Side-chain substitutions in a minibinder against DNA ligase

The target was DNA ligase, possibly a single domain of it: MLSYTCYVNNIDTLSEEIQNILDKGLEGVILKYPNELYIPGKRKWLKVKRDYLNNGSMADSADLVVLGAYYGKGKRYGGIKSIFLMGCYDKETDTWKTVTKCSGFNDETLKELQSIDMIKISKNKDKIPNWLIINSIHYPDFIIKDPKSSPVWEIIGYEFTKSPSHTANGISIRFPRCKNIRNDKNWLSATSLQELISIYKESK

The starting minibinder was: SMSDIADNIAIMLSILTVNRLGKTEDEVFENQPTVDLKDGNKFVITLGENITLVQTSESEKQKEEDLKKLLQWLIDQVKKDEQ

Predicted complex (target, then binder):
Amino acid sequence: MLSYTCYVNNIDTLSEEIQNILDKGLEGVILKYPNELYIPGKRKWLKVKRDYLNNGSMADSADLVVLGAYYGKGKRYGGIKSIFLMGCYDKETDTWKTVTKCSGFNDETLKELQSIDMIKISKNKDKIPNWLIINSIHYPDFIIKDPKSSPVWEIIGYEFTKSPSHTANGISIRFPRCKNIRNDKNWLSATSLQELISIYKESK
Amino acid sequence: SMSDIADNIAIMLSILTVNRLGKTEDEVFENQPTVDLKDGNKFVITLGENITLVQTSESEKQKEEDLKKLLQWLIDQVKKDEQ
């Protein structure tokens, strides 16, 4: 399988290369520049003094609990847990509801996440525990052994959205990522379903 | 923070991968773009399984400015696609 590594020393050159990849597709770039390419910078810099952060993602985050995991695909992630099912506690029903999946961890972090105590269930509906309210489209390869002992992650993304396949009032996150592992929180201090509904309403 | 900027870069790259490369959100989700903030004056972007872009900035201070410029450029690209 072919790979492509590009080294640049100028941010404008980096942006041009990203645009080239986006315009020509990943496979087209790989065939043109096998293995490695160095692209020297054209000039030192252009100064921009604007605040870059207020238009890129949703303003609020959600502190969600790890409920399960999925095997990744392909060369980079095959055979390991690289996608995680995130959810919240519904105190009115004493059940756990799904919100989103999360991935995009670097290799070092992903190795550490393999130690989260989970039971392999291989998407088997008969092994879905009674505490989890989940649509069959989201059945995971692994389920957390005890959600009340599970890690809490701060999840960000592009926007809160409605996705009927999720069970936390259909609330989900587009392009979700884990911003922080919240070692300072547990399931009681994580975002509850009721809090998530409030956050969703305020985001719209 | 530099970590917040990197996360937002990855989100914007994910959106652009859907919009311009014909991937579904599920396909992008399985191999999300990453931004790895290395020690010193480098950062590393991965796109899909096989593409790695290594930026070496002039200094650690310039690295943060470079990340900010890249993020703004990506936001502009996303907004352009939405028009």

All structures and binding outcomes here were computed, and none was measured in an experiment.

1. Once L47V was made in the binder's second strand, the predicted interaction with the target was undermined. Leu47 had rested against target Ile21, a helix residue, and the shorter valine still reached it. However, the binder shifted on the target. The backbone hydrogen bond with target Tyr4 passed from binder Asn50 to Glu49, and binder Ile51 lost its contact with that tyrosine. Leucine's extra reach may have helped hold the neighboring loop and strand in place. The starting design remained the parent, the design on which the next candidate was built.

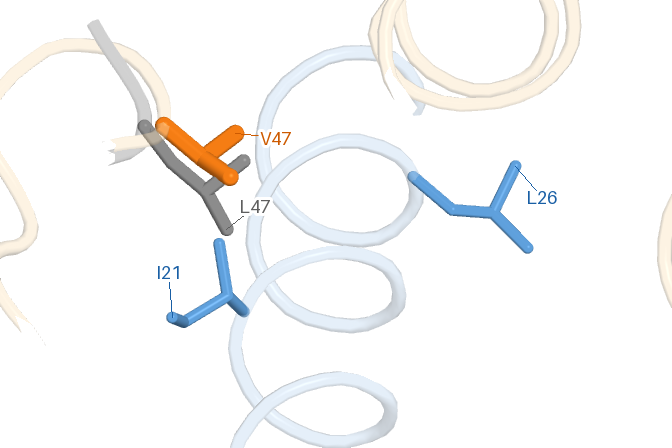
L47V beside target Ile21 and Leu26, with the old side chain in gray, the new one in orange and target residues in blue. Dashes in these pictures mark polar contacts in a single prediction; the text counts only contacts that most of the models share.

2. V54I, in the binder's third strand, probably made no difference to binding, according to the model. Both residues formed backbone hydrogen bonds with target Cys6 and Val8 and lay against target Tyr7. Valine and isoleucine both branch at the beta carbon, a shape that suits a strand, which may explain why the extra carbon was tolerated. The parent kept Val54.

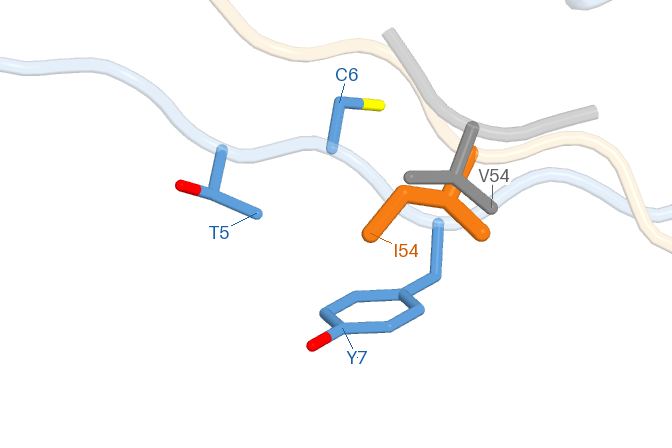
V54I alongside target Thr5, Cys6 and Tyr7.

3. The I51V candidate, also altered in the third strand, gave predicted affinity about level with the parent's. Ile51 had nestled among target Tyr4, Ile21, Leu26 and Ile30. Valine gave up that packing and instead made backbone hydrogen bonds with target Tyr4 and Cys6, the partners of binder Thr52 in the parent. The strand may have slid into an alternative pairing that made up for the loss. The substitution was not carried forward.

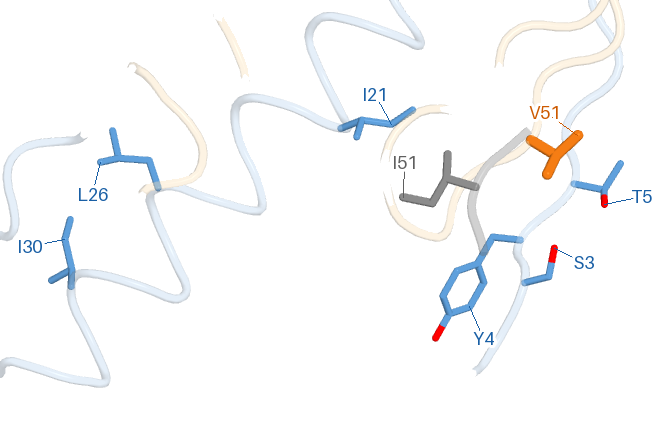
I51V among target Tyr4, Ile21, Leu26 and Ile30.

4. Once I75S was in the sequence, affinity was expected to be lower. Ile75, in the binder's third helix, had only grazed target Tyr52 and Gly56, whereas serine touched target Asn55. Farther away, binder Asn50 and Ile51 both lost their hold on target Tyr4. So light an original contact hardly explained the result, though a small polar residue may have supported the binder's own helix and packing less well than isoleucine. Ile75 was retained.

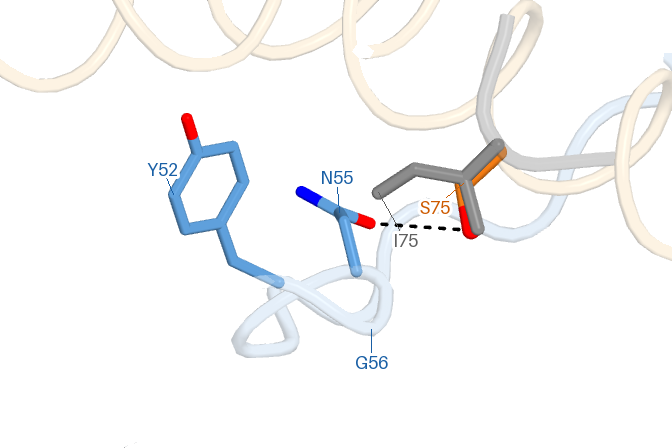
I75S near target Tyr52, Asn55 and Gly56.

5. Here P33K, in the loop after the binder's second helix, lowered predicted binding sharply. The backbone of Pro33 had accepted a hydrogen bond from target Arg177. Lysine lost that bond and leaned on target Tyr77, while the binder moved and its Leu16, Arg20 and Leu21 all parted from target Leu22. Proline restricts backbone rotation, so it plausibly held the loop in a shape that positioned other parts of the interface too. The parent was unchanged.

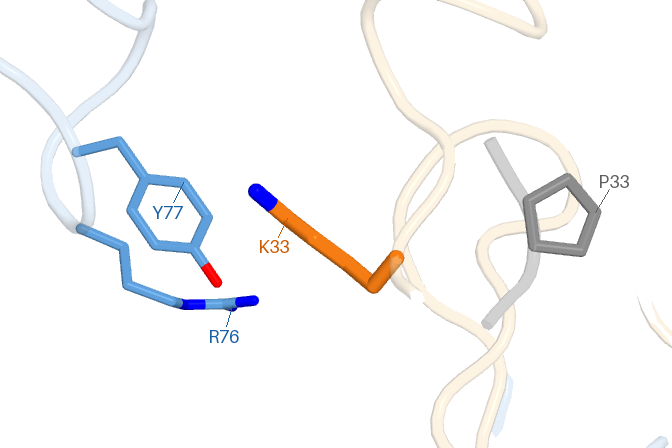
P33K near target Arg76 and Tyr77, with the old binder superimposed on the new pose.

6. Carrying Q32P, the binder formed a modeled interaction with the target that was stronger than the parent's. Gln32, in the same loop, had hydrogen-bonded to target Ser103 and Arg177. Proline traded those bonds for packing against target Ser103 and Gly104, and elsewhere binder Arg20 gained a salt bridge with target Asp23. Consecutive prolines probably stiffened the loop and reduced the cost of ordering it on binding, which can outweigh hydrogen bonds made by a flexible side chain. This candidate became the parent.

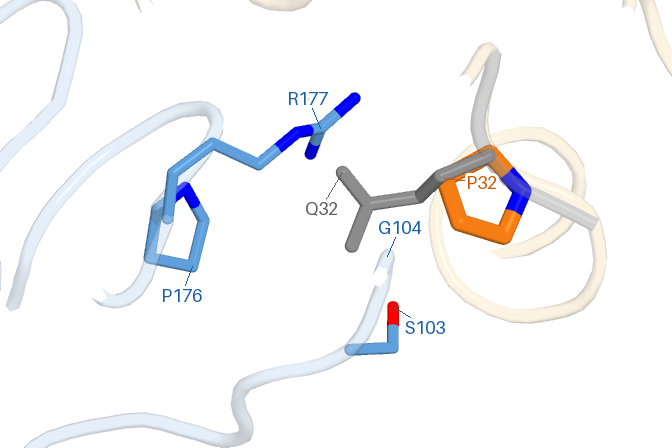
Q32P with target Ser103, Gly104, Pro176 and Arg177.

7. Once T46R was made in the second strand, the computed interaction with the target was strengthened. Thr46 had hydrogen-bonded to target Arg76, and the new arginine lay against that residue, bringing like charges close. Arginines can stack their flat guanidinium groups despite the repulsion, which may have happened here. The gain could also have arisen elsewhere: binder Asn8 switched its hydrogen bond from target Ser57 to Tyr52, and binder Asn31 and Asp81 met target Tyr77 and Trp45, respectively. The parent now carried Q32P+T46R.

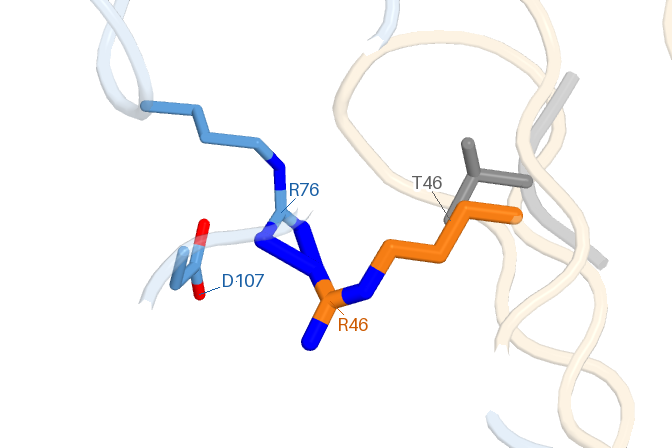
T46R with target Arg76 and Asp107.

8. M12E, in the binder's first helix, probably impaired binding, as judged from the prediction. Met12 had touched the ring of target Tyr52, but glutamate found no lasting partner. The hydrogen bonds from binder Asn8 to target Tyr52 and between binder Pro33 and target Arg177 also disappeared. A carboxylate is costly to strip of water and was likely a poor substitute for a nonpolar chain against an aromatic surface. Met12 stayed.

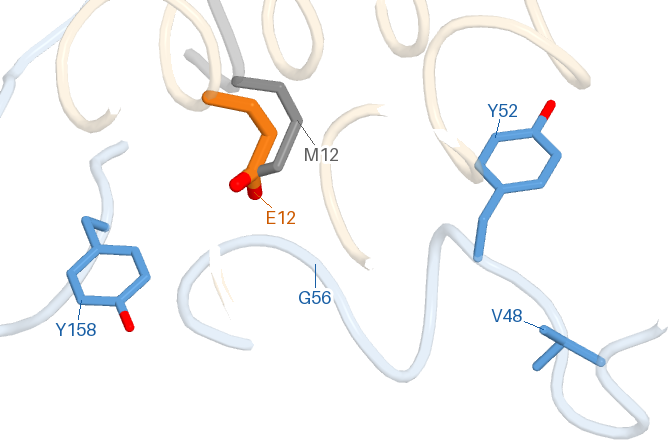
M12E among target Val48, Tyr52, Gly56 and Tyr158.

9. The N50F candidate showed a large loss of predicted affinity. Asn50, in the loop leading into the binder's third strand, had hydrogen-bonded to the backbone of target Met1, touched Leu2 and paired backbone to backbone with Tyr4. Phenylalanine made neither bond and settled against target Tyr4 and Ile21. Asparagine readily adopts turn conformations that bulky residues disfavor, so the new hydrophobic contact apparently could not repay the lost bonds and any strain in the loop. The substitution was discarded.

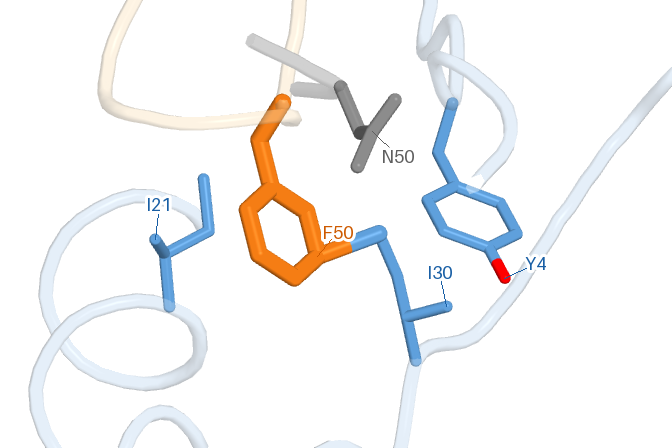
N50F near target Tyr4, Ile21 and Ile30, with the old binder superimposed on the new pose.

10. With E30D in the sequence, expected affinity was essentially unchanged. From the binder's second helix, glutamate and aspartate each touched target Lys73 and formed a salt bridge with it. A long, flexible lysine on a target loop could presumably accommodate an acid that was one carbon shorter. The parent kept Glu30.

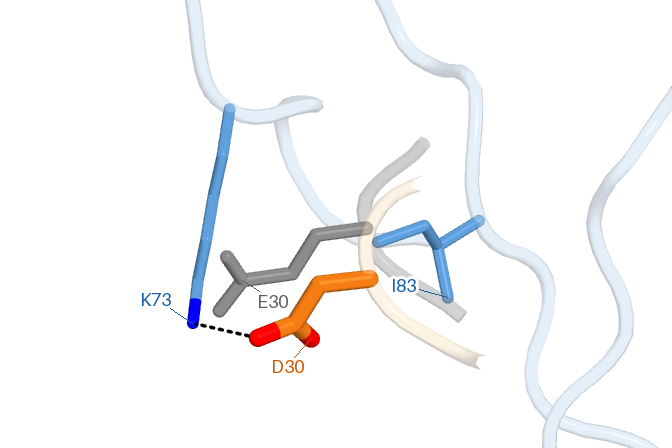
E30D beside target Lys73 and Ile83.

11. Here R20M, in the first helix, greatly lowered modeled binding. Arg20 had both packed against target Leu22 and formed a salt bridge with the adjacent Asp23. Methionine preserved the packing but had no charge to offer. Losing the ion pair was a likely cause, although distant contacts also vanished, including that of binder Phe29 with target Pro176, and may have added to the drop. Arg20 was retained.

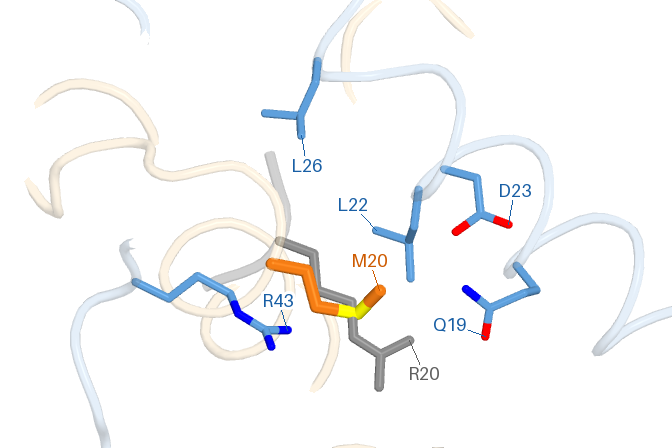
R20M with target Gln19, Leu22, Asp23, Leu26 and Arg43.

12. Carrying V54L, the binder formed a predicted interaction that was far weaker than the parent's. Leucine kept the backbone hydrogen bonds to target Cys6 and Val8 and the contact with Tyr7, so the contacts did not explain the result. The comparison with V54I offered a clue: isoleucine shares valine's beta branch and was tolerated, whereas leucine branches one carbon farther out and favors strands less. This position may therefore have depended on beta branching. The parent again kept Val54.

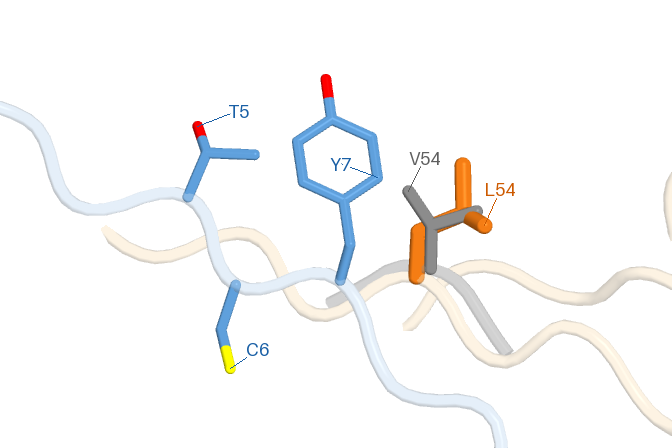
V54L alongside target Thr5, Cys6 and Tyr7.

13. Once Q55N was made in the third strand, the modeled interaction was preserved at about the parent's level. The shorter amide still touched target Val8 and Leu14 but no longer reached Asn9, which suggested that this last contact contributed little. The substitution was not adopted.

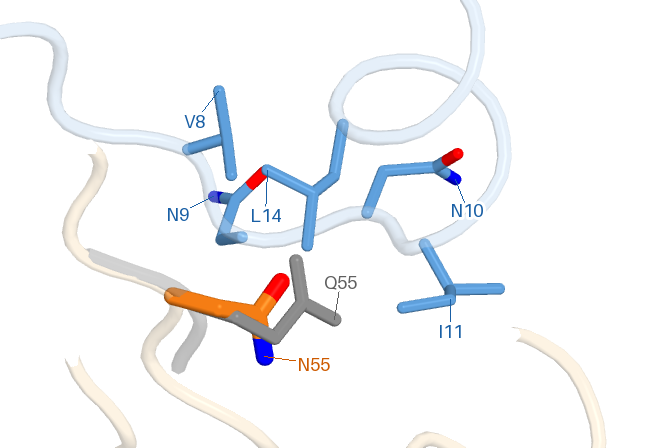
Q55N near target Val8, Asn9 and Leu14.

14. T52L, in the same strand, was predicted to impair binding. Thr52 had paired with the backbone of target Tyr4 and Cys6 while resting against Thr5. Leucine lost those hydrogen bonds and instead contacted target Cys6, Leu14, Ile18 and Ile21. The salt bridge between binder Arg20 and target Asp23 also broke. Leucine seemed to have been drawn into the hydrophobic patch on the target helix at the expense of the strand's alignment. Thr52 stayed.

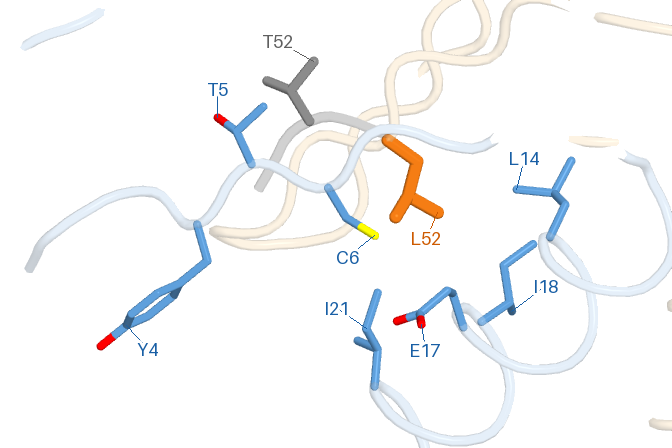
T52L with target Tyr4, Thr5, Cys6, Leu14, Ile18 and Ile21.

15. The F29M candidate, altered in the second helix, gave a gain in predicted affinity. Both residues made a backbone hydrogen bond to target Ser103, but where phenylalanine had touched target Pro176, methionine lay against Ile83 and Lys101. Its flexible chain may have fitted this surface better than a rigid ring. Changes along the binder's first helix could also have mattered: Ile11 regained target Ile156, and Ser14 hydrogen-bonded to target Arg177 as binder Asp7 and Ala10 let go of that residue. The substitution was kept.

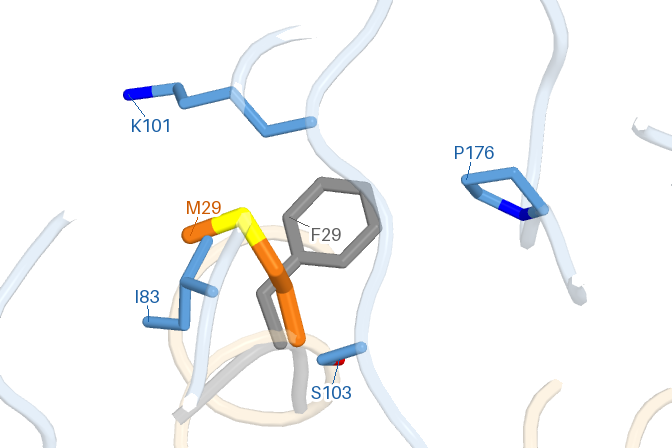
F29M among target Ile83, Lys101, Ser103 and Pro176.

The best design overall carried F29M+Q32P+T46R. It was predicted to bind far better than the starting design, and its interface was modeled with confidence. Its sequence was: SMSDIADNIAIMLSILTVNRLGKTEDEVMENPPTVDLKDGNKFVIRLGENITLVQTSESEKQKEEDLKKLLQWLIDQVKKDEQ

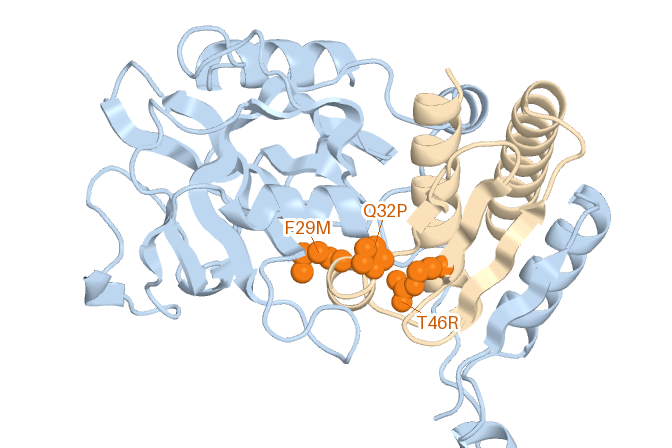
The whole final complex, with the target in pale blue, the binder in pale orange and the side chains of F29M+Q32P+T46R as orange spheres.

Taken together, the predictions favored a binder that paired its third strand with the target strand from Tyr4 to Val8, using the backbone of binder residues 50, 52, 54 and 56. That arrangement was best served by asparagine in the loop at 50, threonine at 52 and beta-branched valine or isoleucine at 54. Beside it, binder Leu47, Leu53 and Trp73 covered the hydrophobic face of the target helix bearing Leu14, Ile18 and Ile21, while binder Arg20 supplied a positive charge for target Asp23.

Across the rest of the site, the models favored nonpolar binder residues at 11, 12 and 15 against the surface around target Tyr158, methionine at 29, prolines at 32 and 33 near target Ser103 and Arg177, and arginine at 46 beside target Arg76. Binder positions 30, 51 and 55 tolerated shorter residues of similar chemistry. The predictions argued against removing the charge at 20, adding an acid at 12, exchanging Pro33 for lysine, shrinking the nonpolar residues at 47 and 75, and placing phenylalanine at 50 or leucine at 52 or 54, where backbone geometry appeared to matter more than added hydrophobic surface.